Researcher: The target is a bacterial protein with a HicB-like antitoxin domain, and the binder is an antibody Fv.

Target sequence: MKTLNDYMKMSYRMEIVEDKDEGGYVVSYPDLPGCITCGKTIEDAVVNAVDAKKAWIEAALEEGIEIHEPDNLEDYLQMSSTFLHC

Starting design: VH: QVQLVQSGAEVKKPGASVKVSCKASGYTSTNAIVNWMRQAPGQGLEWMGWIYVNDDSTKYADKFQGRVTFTLDTSISTAYMELSRLRSDDTAVYYCARRDFLDRAREYWGQGTLVTVSS VL: DVVMTQSPLSLPVTLGQPASISCRSSQSLLSDNGNNLLHWYLQKPGQSPQLLIYKASNRASGVPDRFSGSGSGTDFTLKISRVEAEDVGVYYCMQYRQFPFTFGQGTKLEIK

Co-folded model of the target and the binder:
Amino acid sequence: MKTLNDYMKMSYRMEIVEDKDEGGYVVSYPDLPGCITCGKTIEDAVVNAVDAKKAWIEAALEEGIEIHEPDNLEDYLQMSSTFLHC
Amino acid sequence: QVQLVQSGAEVKKPGASVKVSCKASGYTSTNAIVNWMRQAPGQGLEWMGWIYVNDDSTKYADKFQGRVTFTLDTSISTAYMELSRLRSDDTAVYYCARRDFLDRAREYWGQGTLVTVSS
Amino acid sequence: DVVMTQSPLSLPVTLGQPASISCRSSQSLLSDNGNNLLHWYLQKPGQSPQLLIYKASNRASGVPDRFSGSGSGTDFTLKISRVEAEDVGVYYCMQYRQFPFTFGQGTKLEIK
């Protein structure tokens, strides 16, 4: 069975949306339903999102909820025609 | 603040079914588990199973498999537990408890529902 | 099923004195990611149970710091550093490492 660390290494994509009404940024993980958080800056929102991903996966493992794996990153990048160099 | 309010006490005959409701008020998320427990008079707690609010998936303790069904009506923030083919040793207080994935330091319990099974 | 055994089953305590409750599991509750999947609950007279300690050692929200949990694997302890009148009730441990989730028999704490 996969562990918390195994899932934390997987490439779960984030969606980040600016909340123009309340201010700040909302981050969600499409492949982890209900794993959503926010921050006043993009930097804070991303840090909070990584913490939320860990908490979500830990809770799902504790309760015995099925955790879906993300799409393969290479397949996603080929669909978008995007090169990423970090 | 989240509160869980359960339906009222019930008296049933052996062989009947009972359906207990558990309504959440206040803020609730879809990222939560609702556990169902029972407590026979003067006895300890027994876990019956859970329902995952996000996708209605369920897990039942083997003892109750085939007799218990958990359901949700998200339009009214209500979870249900139905127990069929009741017998006298099903007499207990039934509890729902909710725990959100992202707030592990809190767990909300309903007030309990007494179900009495007697002939 | 994982059997949870509490001791003592009855615990009379003088106000202001410490109390200690033991919980033992028939199998290890230590998860692959290093958490002990054990909760402590208090059921006060006439009330629903309430979460006191989650994952063996973390106090739930609103729980006074006189409550602490410790232990790992199969042996766990709940301690109350100074018992108050409001602490009266039945204490349960619960494991959620394996289905079905199971509770200890309960420890009734009362003021003598």

How does the antibody sit?

Modeller: The structures and outcomes here are all computed predictions, with no binding measured. Numbering is sequential along each chain.

The antibody covers a target helix and nearby loops. Heavy-chain F101 and L102 lie against target W56, while heavy-chain I33, W50 and Y52 gather around target I65. Heavy-chain N31 and N54 reach target G34 and P33, respectively. Heavy-chain R99 and R104 and light-chain K55 form salt bridges to an acidic patch made of target E58, E62 and E63.

Researcher: What does heavy-chain N54K do?

Modeller: This CDR-H2 asparagine rests on target P33. With lysine, predicted affinity is much lower, and no reliable pose emerges. A long, charged side chain may fit poorly beside that loop.

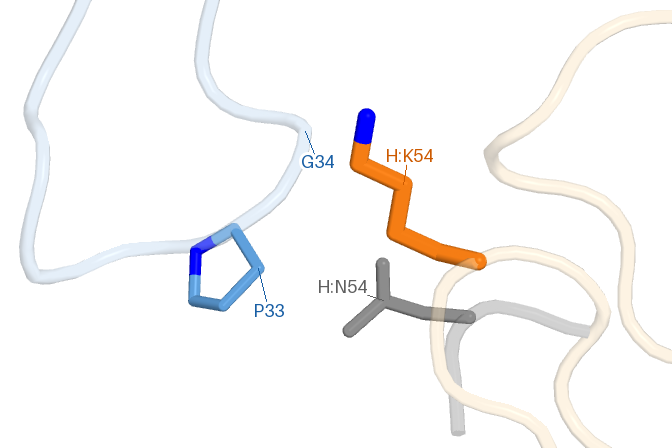
Heavy-chain N54K beside target P33 and G34, with the old side chain gray, the new one orange and target residues blue. Only one of the repeated predictions is pictured each time, with dashes for its possible hydrogen bonds; a bond that most other predictions lack is treated as absent in the text.

Researcher: And heavy-chain W50S, also in CDR-H2?

Modeller: The tryptophan hydrogen-bonds to the backbone of target E63 and lies against target I65. Predicted affinity decreases sharply. The new contacts are uncertain, but serine is probably too short to do either job.

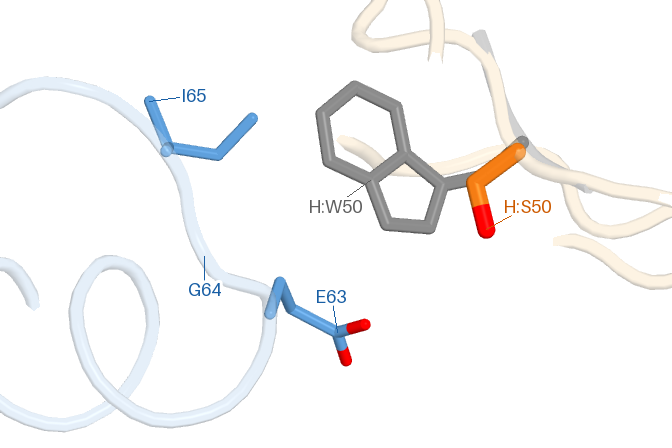
Heavy-chain W50S laid onto the earlier design's pose, near target E63, G64 and I65.

Researcher: What about heavy-chain Y52M?

Modeller: This CDR-H2 tyrosine touches target I65. Methionine gives much lower predicted affinity and no dependable placement. It is hydrophobic, but the site may need tyrosine's rigid ring or its hydroxyl.

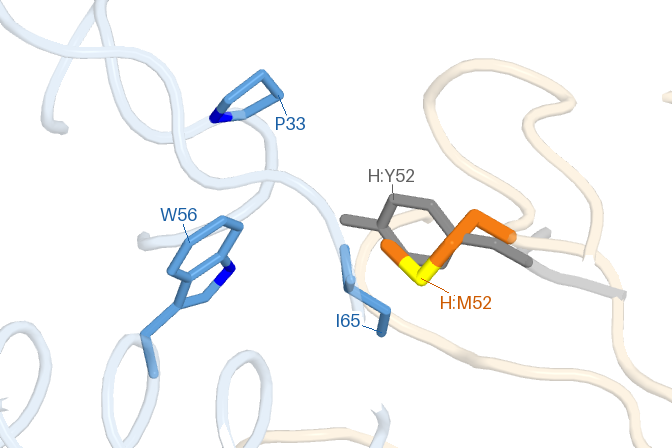
Heavy-chain Y52M with target P33, W56 and I65.

Researcher: How does heavy-chain I33K fare?

Modeller: The isoleucine, in CDR-H1, sits against target E63 and I65. Predicted affinity is far lower, and the pose is unresolved. Any attraction to the nearby glutamate apparently cannot replace compact, nonpolar packing.

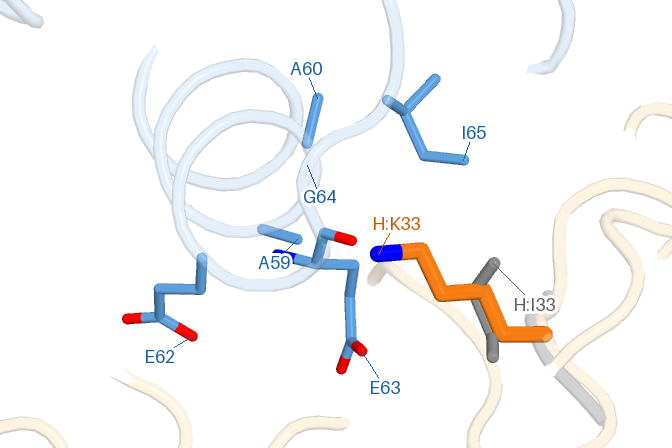
Heavy-chain I33K laid onto the earlier design's pose, near target E62, E63 and I65.

Researcher: And heavy-chain I33R?

Modeller: It replaces the same isoleucine against target E63 and I65. Again predicted affinity decreases greatly, without a trustworthy pose. Arginine offers more hydrogen bonds than lysine, but its length and charge probably cause the same difficulty.

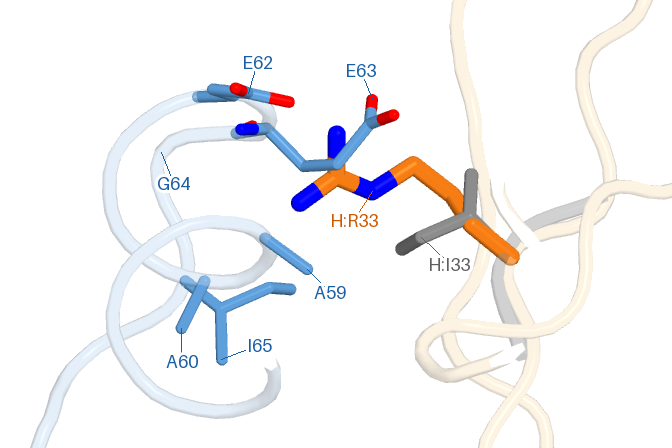
Heavy-chain I33R overlaid on the earlier design's pose, beside target E62, E63 and I65.

Researcher: What happens with heavy-chain W50D?

Modeller: Aspartate replaces the tryptophan that meets target I65 and the backbone of target E63. Predicted affinity is much lower. The structure is uncertain, though aspartate lacks the ring's hydrogen-bond donor and would bring negative charge toward an acidic surface.

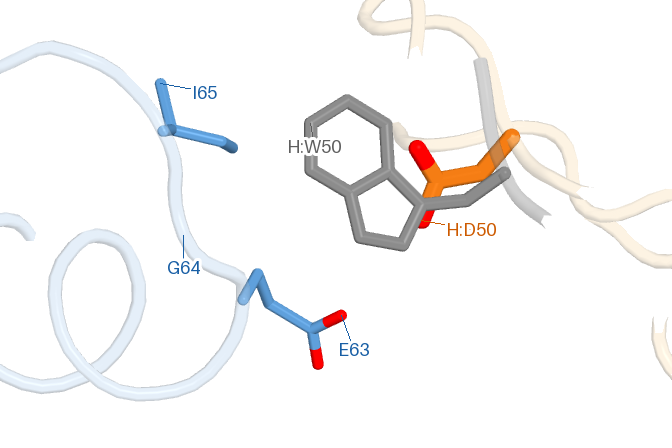
Heavy-chain W50D with target E63, G64 and I65.

Researcher: And the opposite charge, heavy-chain W50K?

Modeller: The same contacts with target E63 and I65 are at stake. Predicted affinity decreases steeply, leaving no clear pose. Lysine can donate hydrogen bonds, so the broad, flat shape of tryptophan probably matters too.

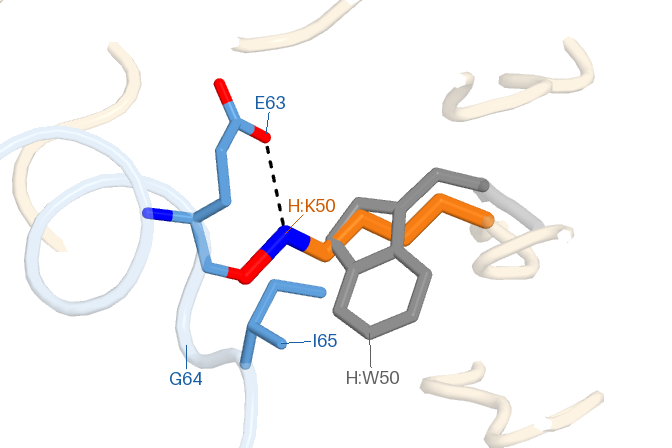
Heavy-chain W50K with target E63, G64 and I65.

Researcher: What does heavy-chain F101L do in CDR-H3?

Modeller: The phenylalanine contacts target W56, A59, A60 and I65. Predicted affinity increases with leucine, making this the best design so far. Leucine keeps target A59 and I65, while heavy-chain W50 gains contact with target G64 and light-chain N35 hydrogen-bonds to target E62. A smaller hydrophobic residue may let its neighbours settle closer. The substitution is carried forward.

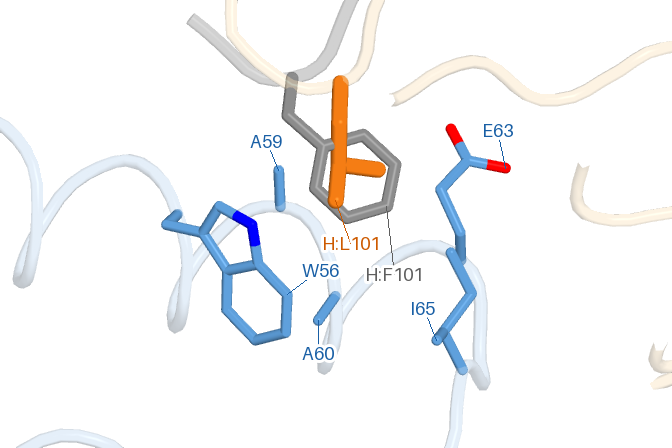
Heavy-chain F101L among target W56, A59, A60 and I65.

Researcher: On that background, what about heavy-chain I33Y?

Modeller: The isoleucine still meets target E63 and I65. Tyrosine makes predicted affinity much lower, and its placement is unclear. Together with lysine and arginine, this suggests limited room for larger side chains.

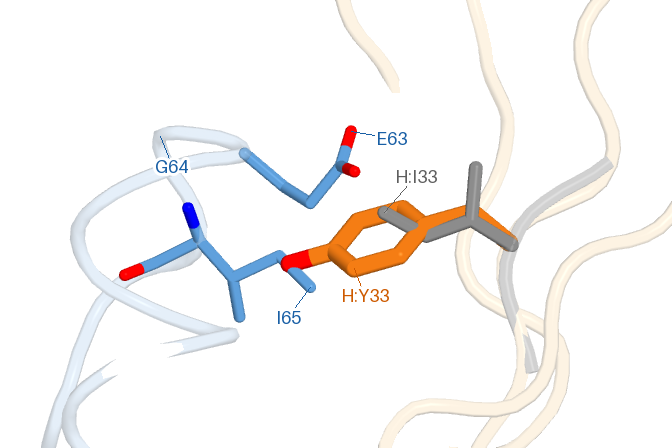
Heavy-chain I33Y laid onto the earlier design's pose, near target E63, G64 and I65.

Researcher: And heavy-chain L101N/light-chain Y96D?

Modeller: The leucine touches target A59 and I65, and the CDR-L3 tyrosine touches target E62. Predicted affinity decreases markedly, with no reliable geometry. Asparagine may suit the nonpolar patch poorly, and aspartate may repel the glutamate, but this trial cannot separate them.

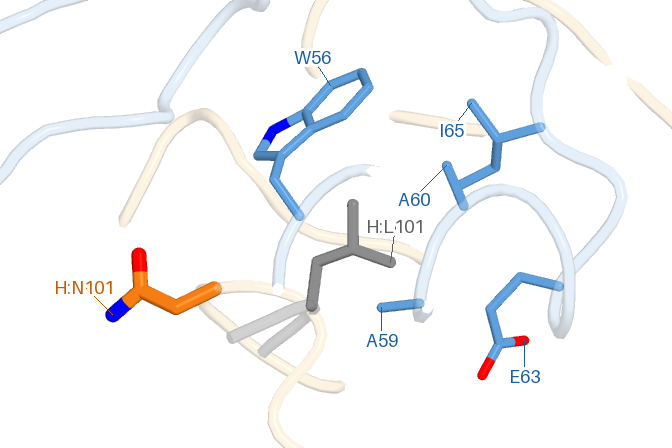
Heavy-chain L101N with target W56, A59 and I65.

Researcher: What about heavy-chain N31V/L101W?

Modeller: The CDR-H1 asparagine lies on target G34, and the leucine on target A59 and I65. For the pair, predicted affinity is far lower and the pose uncertain. Tryptophan could crowd the helix, or branched valine could fit the loop badly.

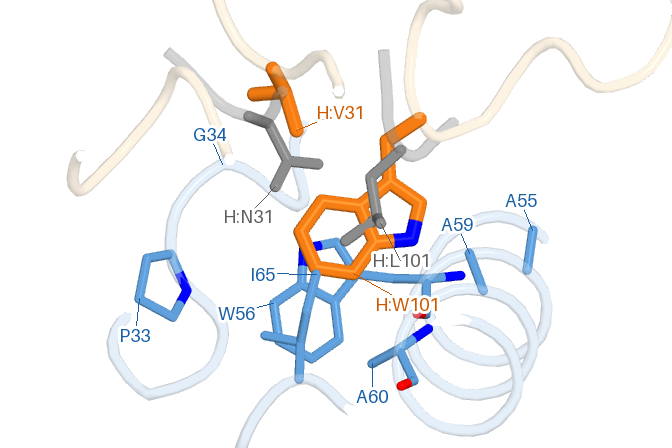
Heavy-chain N31V/L101W with target G34, W56, A59 and I65.

Researcher: How does heavy-chain W50S/light-chain N33L compare?

Modeller: The tryptophan engages target E63, G64 and I65, while the CDR-L1 asparagine touches target L4. Predicted affinity decreases greatly, with no dependable contacts to inspect. The serine was already damaging alone, so this says little about the light-chain leucine.

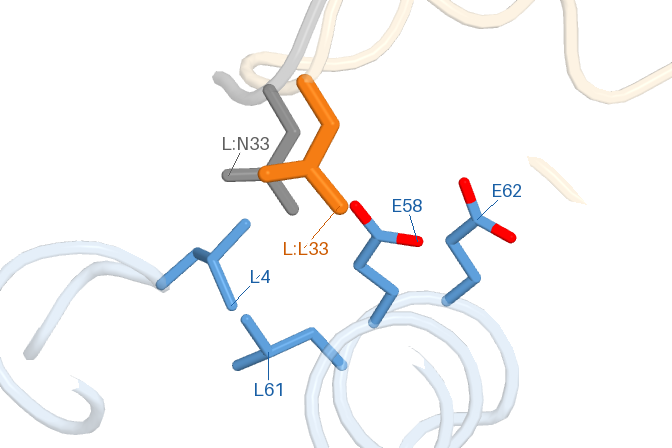
Light-chain N33L near target L4, E58, L61 and E62.

Researcher: What does heavy-chain N31A do?

Modeller: In the best design so far, the asparagine rests on target G34. With alanine, predicted affinity is much higher, and the substitution is kept. Alanine preserves that contact, while heavy-chain Y52 now lies against target W56 and hydrogen-bonds both to it and to the backbone of target P33. Trimming the side chain probably gives the tyrosine room to engage.

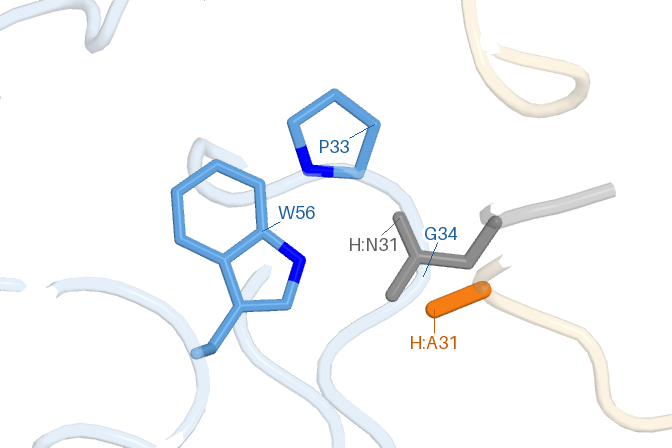
Heavy-chain N31A with target P33, G34 and W56.

Researcher: And heavy-chain L102V?

Modeller: This CDR-H3 leucine covers target A55 and W56. Predicted affinity is lower with valine, so leucine stays. Valine touches target A52 and W56, but heavy-chain Y52 loses its packing and hydrogen bond with target W56, and heavy-chain N54 loses target G34. The shorter side chain may shift how the neighbouring loops sit.

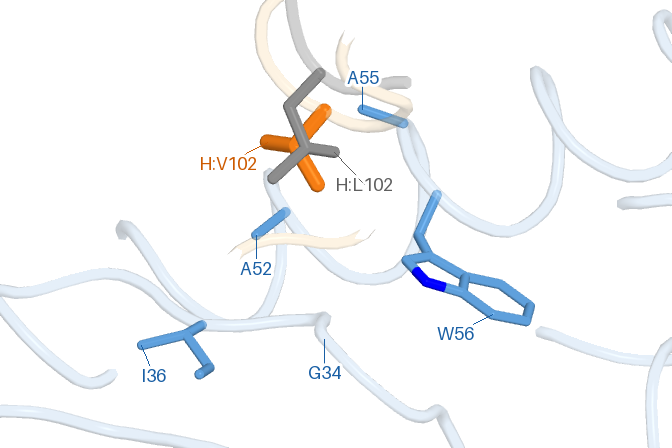
Heavy-chain L102V near target A52, A55 and W56.

Researcher: What about heavy-chain A31S/N54A?

Modeller: The alanine touches target G34, and the asparagine touches target P33 and G34. Predicted affinity increases, so both substitutions join the best design so far. Serine keeps target G34, and the new alanine keeps target P33. Heavy-chain Y52 gains packing with target P33, heavy-chain L102 with target A52, and light-chain K55 with target E62, while light-chain Y96 loses target E63. Small residues may let the loops fit closely, though neither substitution can take the credit alone.

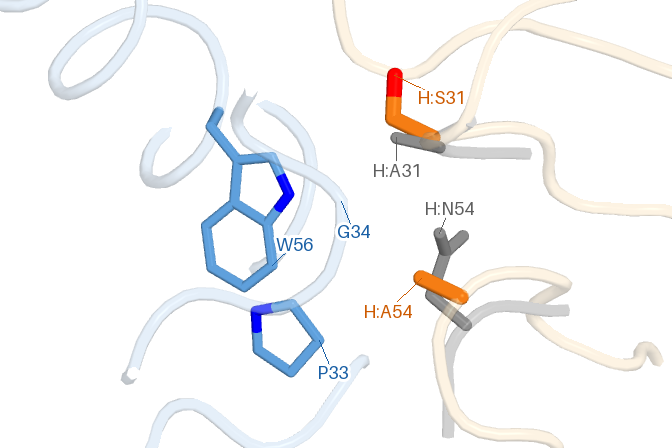
Heavy-chain A31S/N54A with target P33, G34 and W56.

Researcher: How does heavy-chain A54G fare?

Modeller: The alanine rests on target P33. Predicted affinity is about the same, and alanine stays. Glycine only grazes target P33 and G34, and heavy-chain Y52 loses its packing against that proline, suggesting these contacts contribute little.

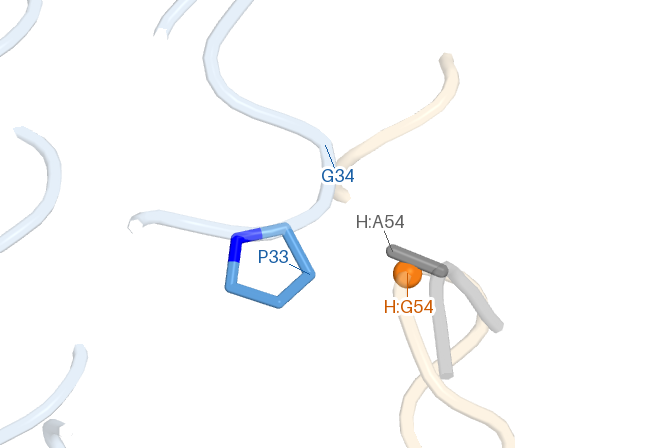
Heavy-chain A54G beside target P33 and G34.

Researcher: And its neighbour, heavy-chain D55E?

Modeller: This CDR-H2 aspartate also touches target P33. Predicted affinity is essentially unchanged, so aspartate remains. The longer glutamate keeps that contact and reaches target H68 with a hydrogen bond. Packing is lost between heavy-chain Y52 and target P33, and between light-chain K55 and target E62, which may offset the gain.

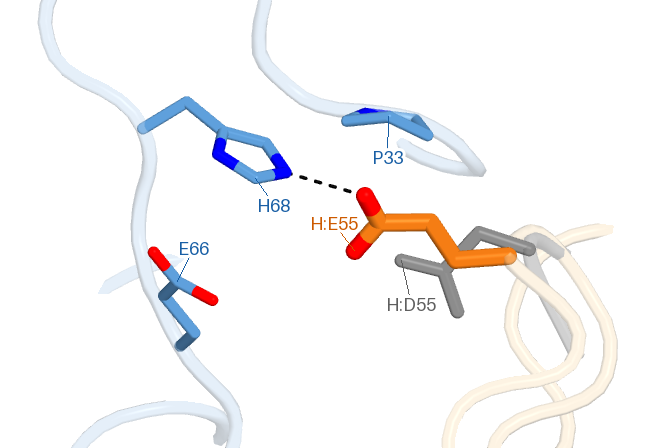
Heavy-chain D55E with target P33, E66 and H68.

Researcher: What happens with heavy-chain W50E/L101F?

Modeller: The tryptophan hydrogen-bonds to the backbone of target E63 and covers target G64 and I65. The leucine now touches target W56, A59 and I65. Predicted affinity is much lower. The new glutamate sits near target E63, while phenylalanine meets target W56, A59 and E63. Light-chain N33 gains contact with target E58, but light-chain N35 loses its hydrogen bond there, and heavy-chain S31 and L102 lose target G34 and A52, respectively. Charge repulsion and the missing tryptophan are plausible causes, and phenylalanine may contribute.

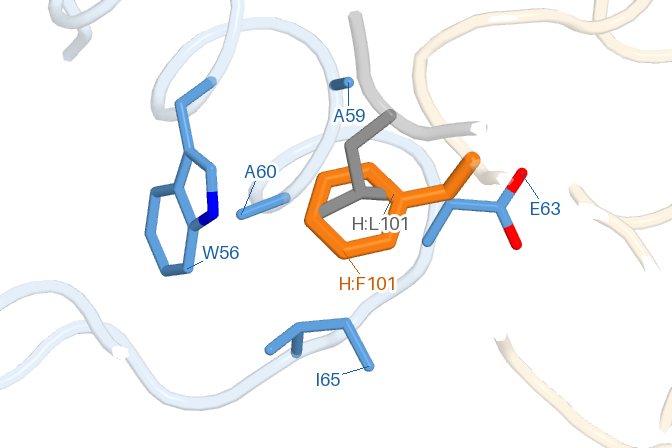
Heavy-chain L101F among target W56, A59, E63 and I65.

Researcher: Which design ranks highest overall?

Modeller: The one carrying heavy-chain N31S/N54A/F101L, whose predicted affinity is much higher than the starting design's and whose interface is confidently modelled.

Its sequence: VH: QVQLVQSGAEVKKPGASVKVSCKASGYTSTSAIVNWMRQAPGQGLEWMGWIYVADDSTKYADKFQGRVTFTLDTSISTAYMELSRLRSDDTAVYYCARRDLLDRAREYWGQGTLVTVSS VL: DVVMTQSPLSLPVTLGQPASISCRSSQSLLSDNGNNLLHWYLQKPGQSPQLLIYKASNRASGVPDRFSGSGSGTDFTLKISRVEAEDVGVYYCMQYRQFPFTFGQGTKLEIK

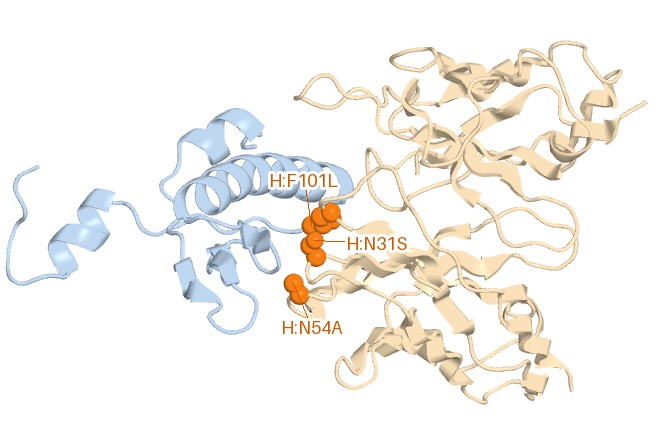
The whole final complex, with the target pale blue, the binder pale orange and side chains that differ from the start as orange spheres.

Researcher: What does this target want from a binder?

Modeller: The predictions favor a hydrophobic cluster around target W56 and I65. That means compact isoleucine at heavy-chain 33, and tryptophan and tyrosine at heavy-chain 50 and 52, where rings combine packing with hydrogen bonds to the target backbone. Leucine is preferred to phenylalanine at heavy-chain 101 and to valine at heavy-chain 102.

Beside target P33 and G34, they favor small residues: alanine or serine at heavy-chain 31, and alanine or glycine at heavy-chain 54. Either acidic residue suits heavy-chain 55. Heavy-chain R104 and light-chain K55 form salt bridges with target E63 and E62, respectively, although no trial varies them.

The predictions argue against serine or the tested charged residues at heavy-chain 50, methionine at heavy-chain 52, bulky residues at heavy-chain 33 and lysine at heavy-chain 54. Even on this acidic surface, they favor keeping close packing over trading it for positive charge.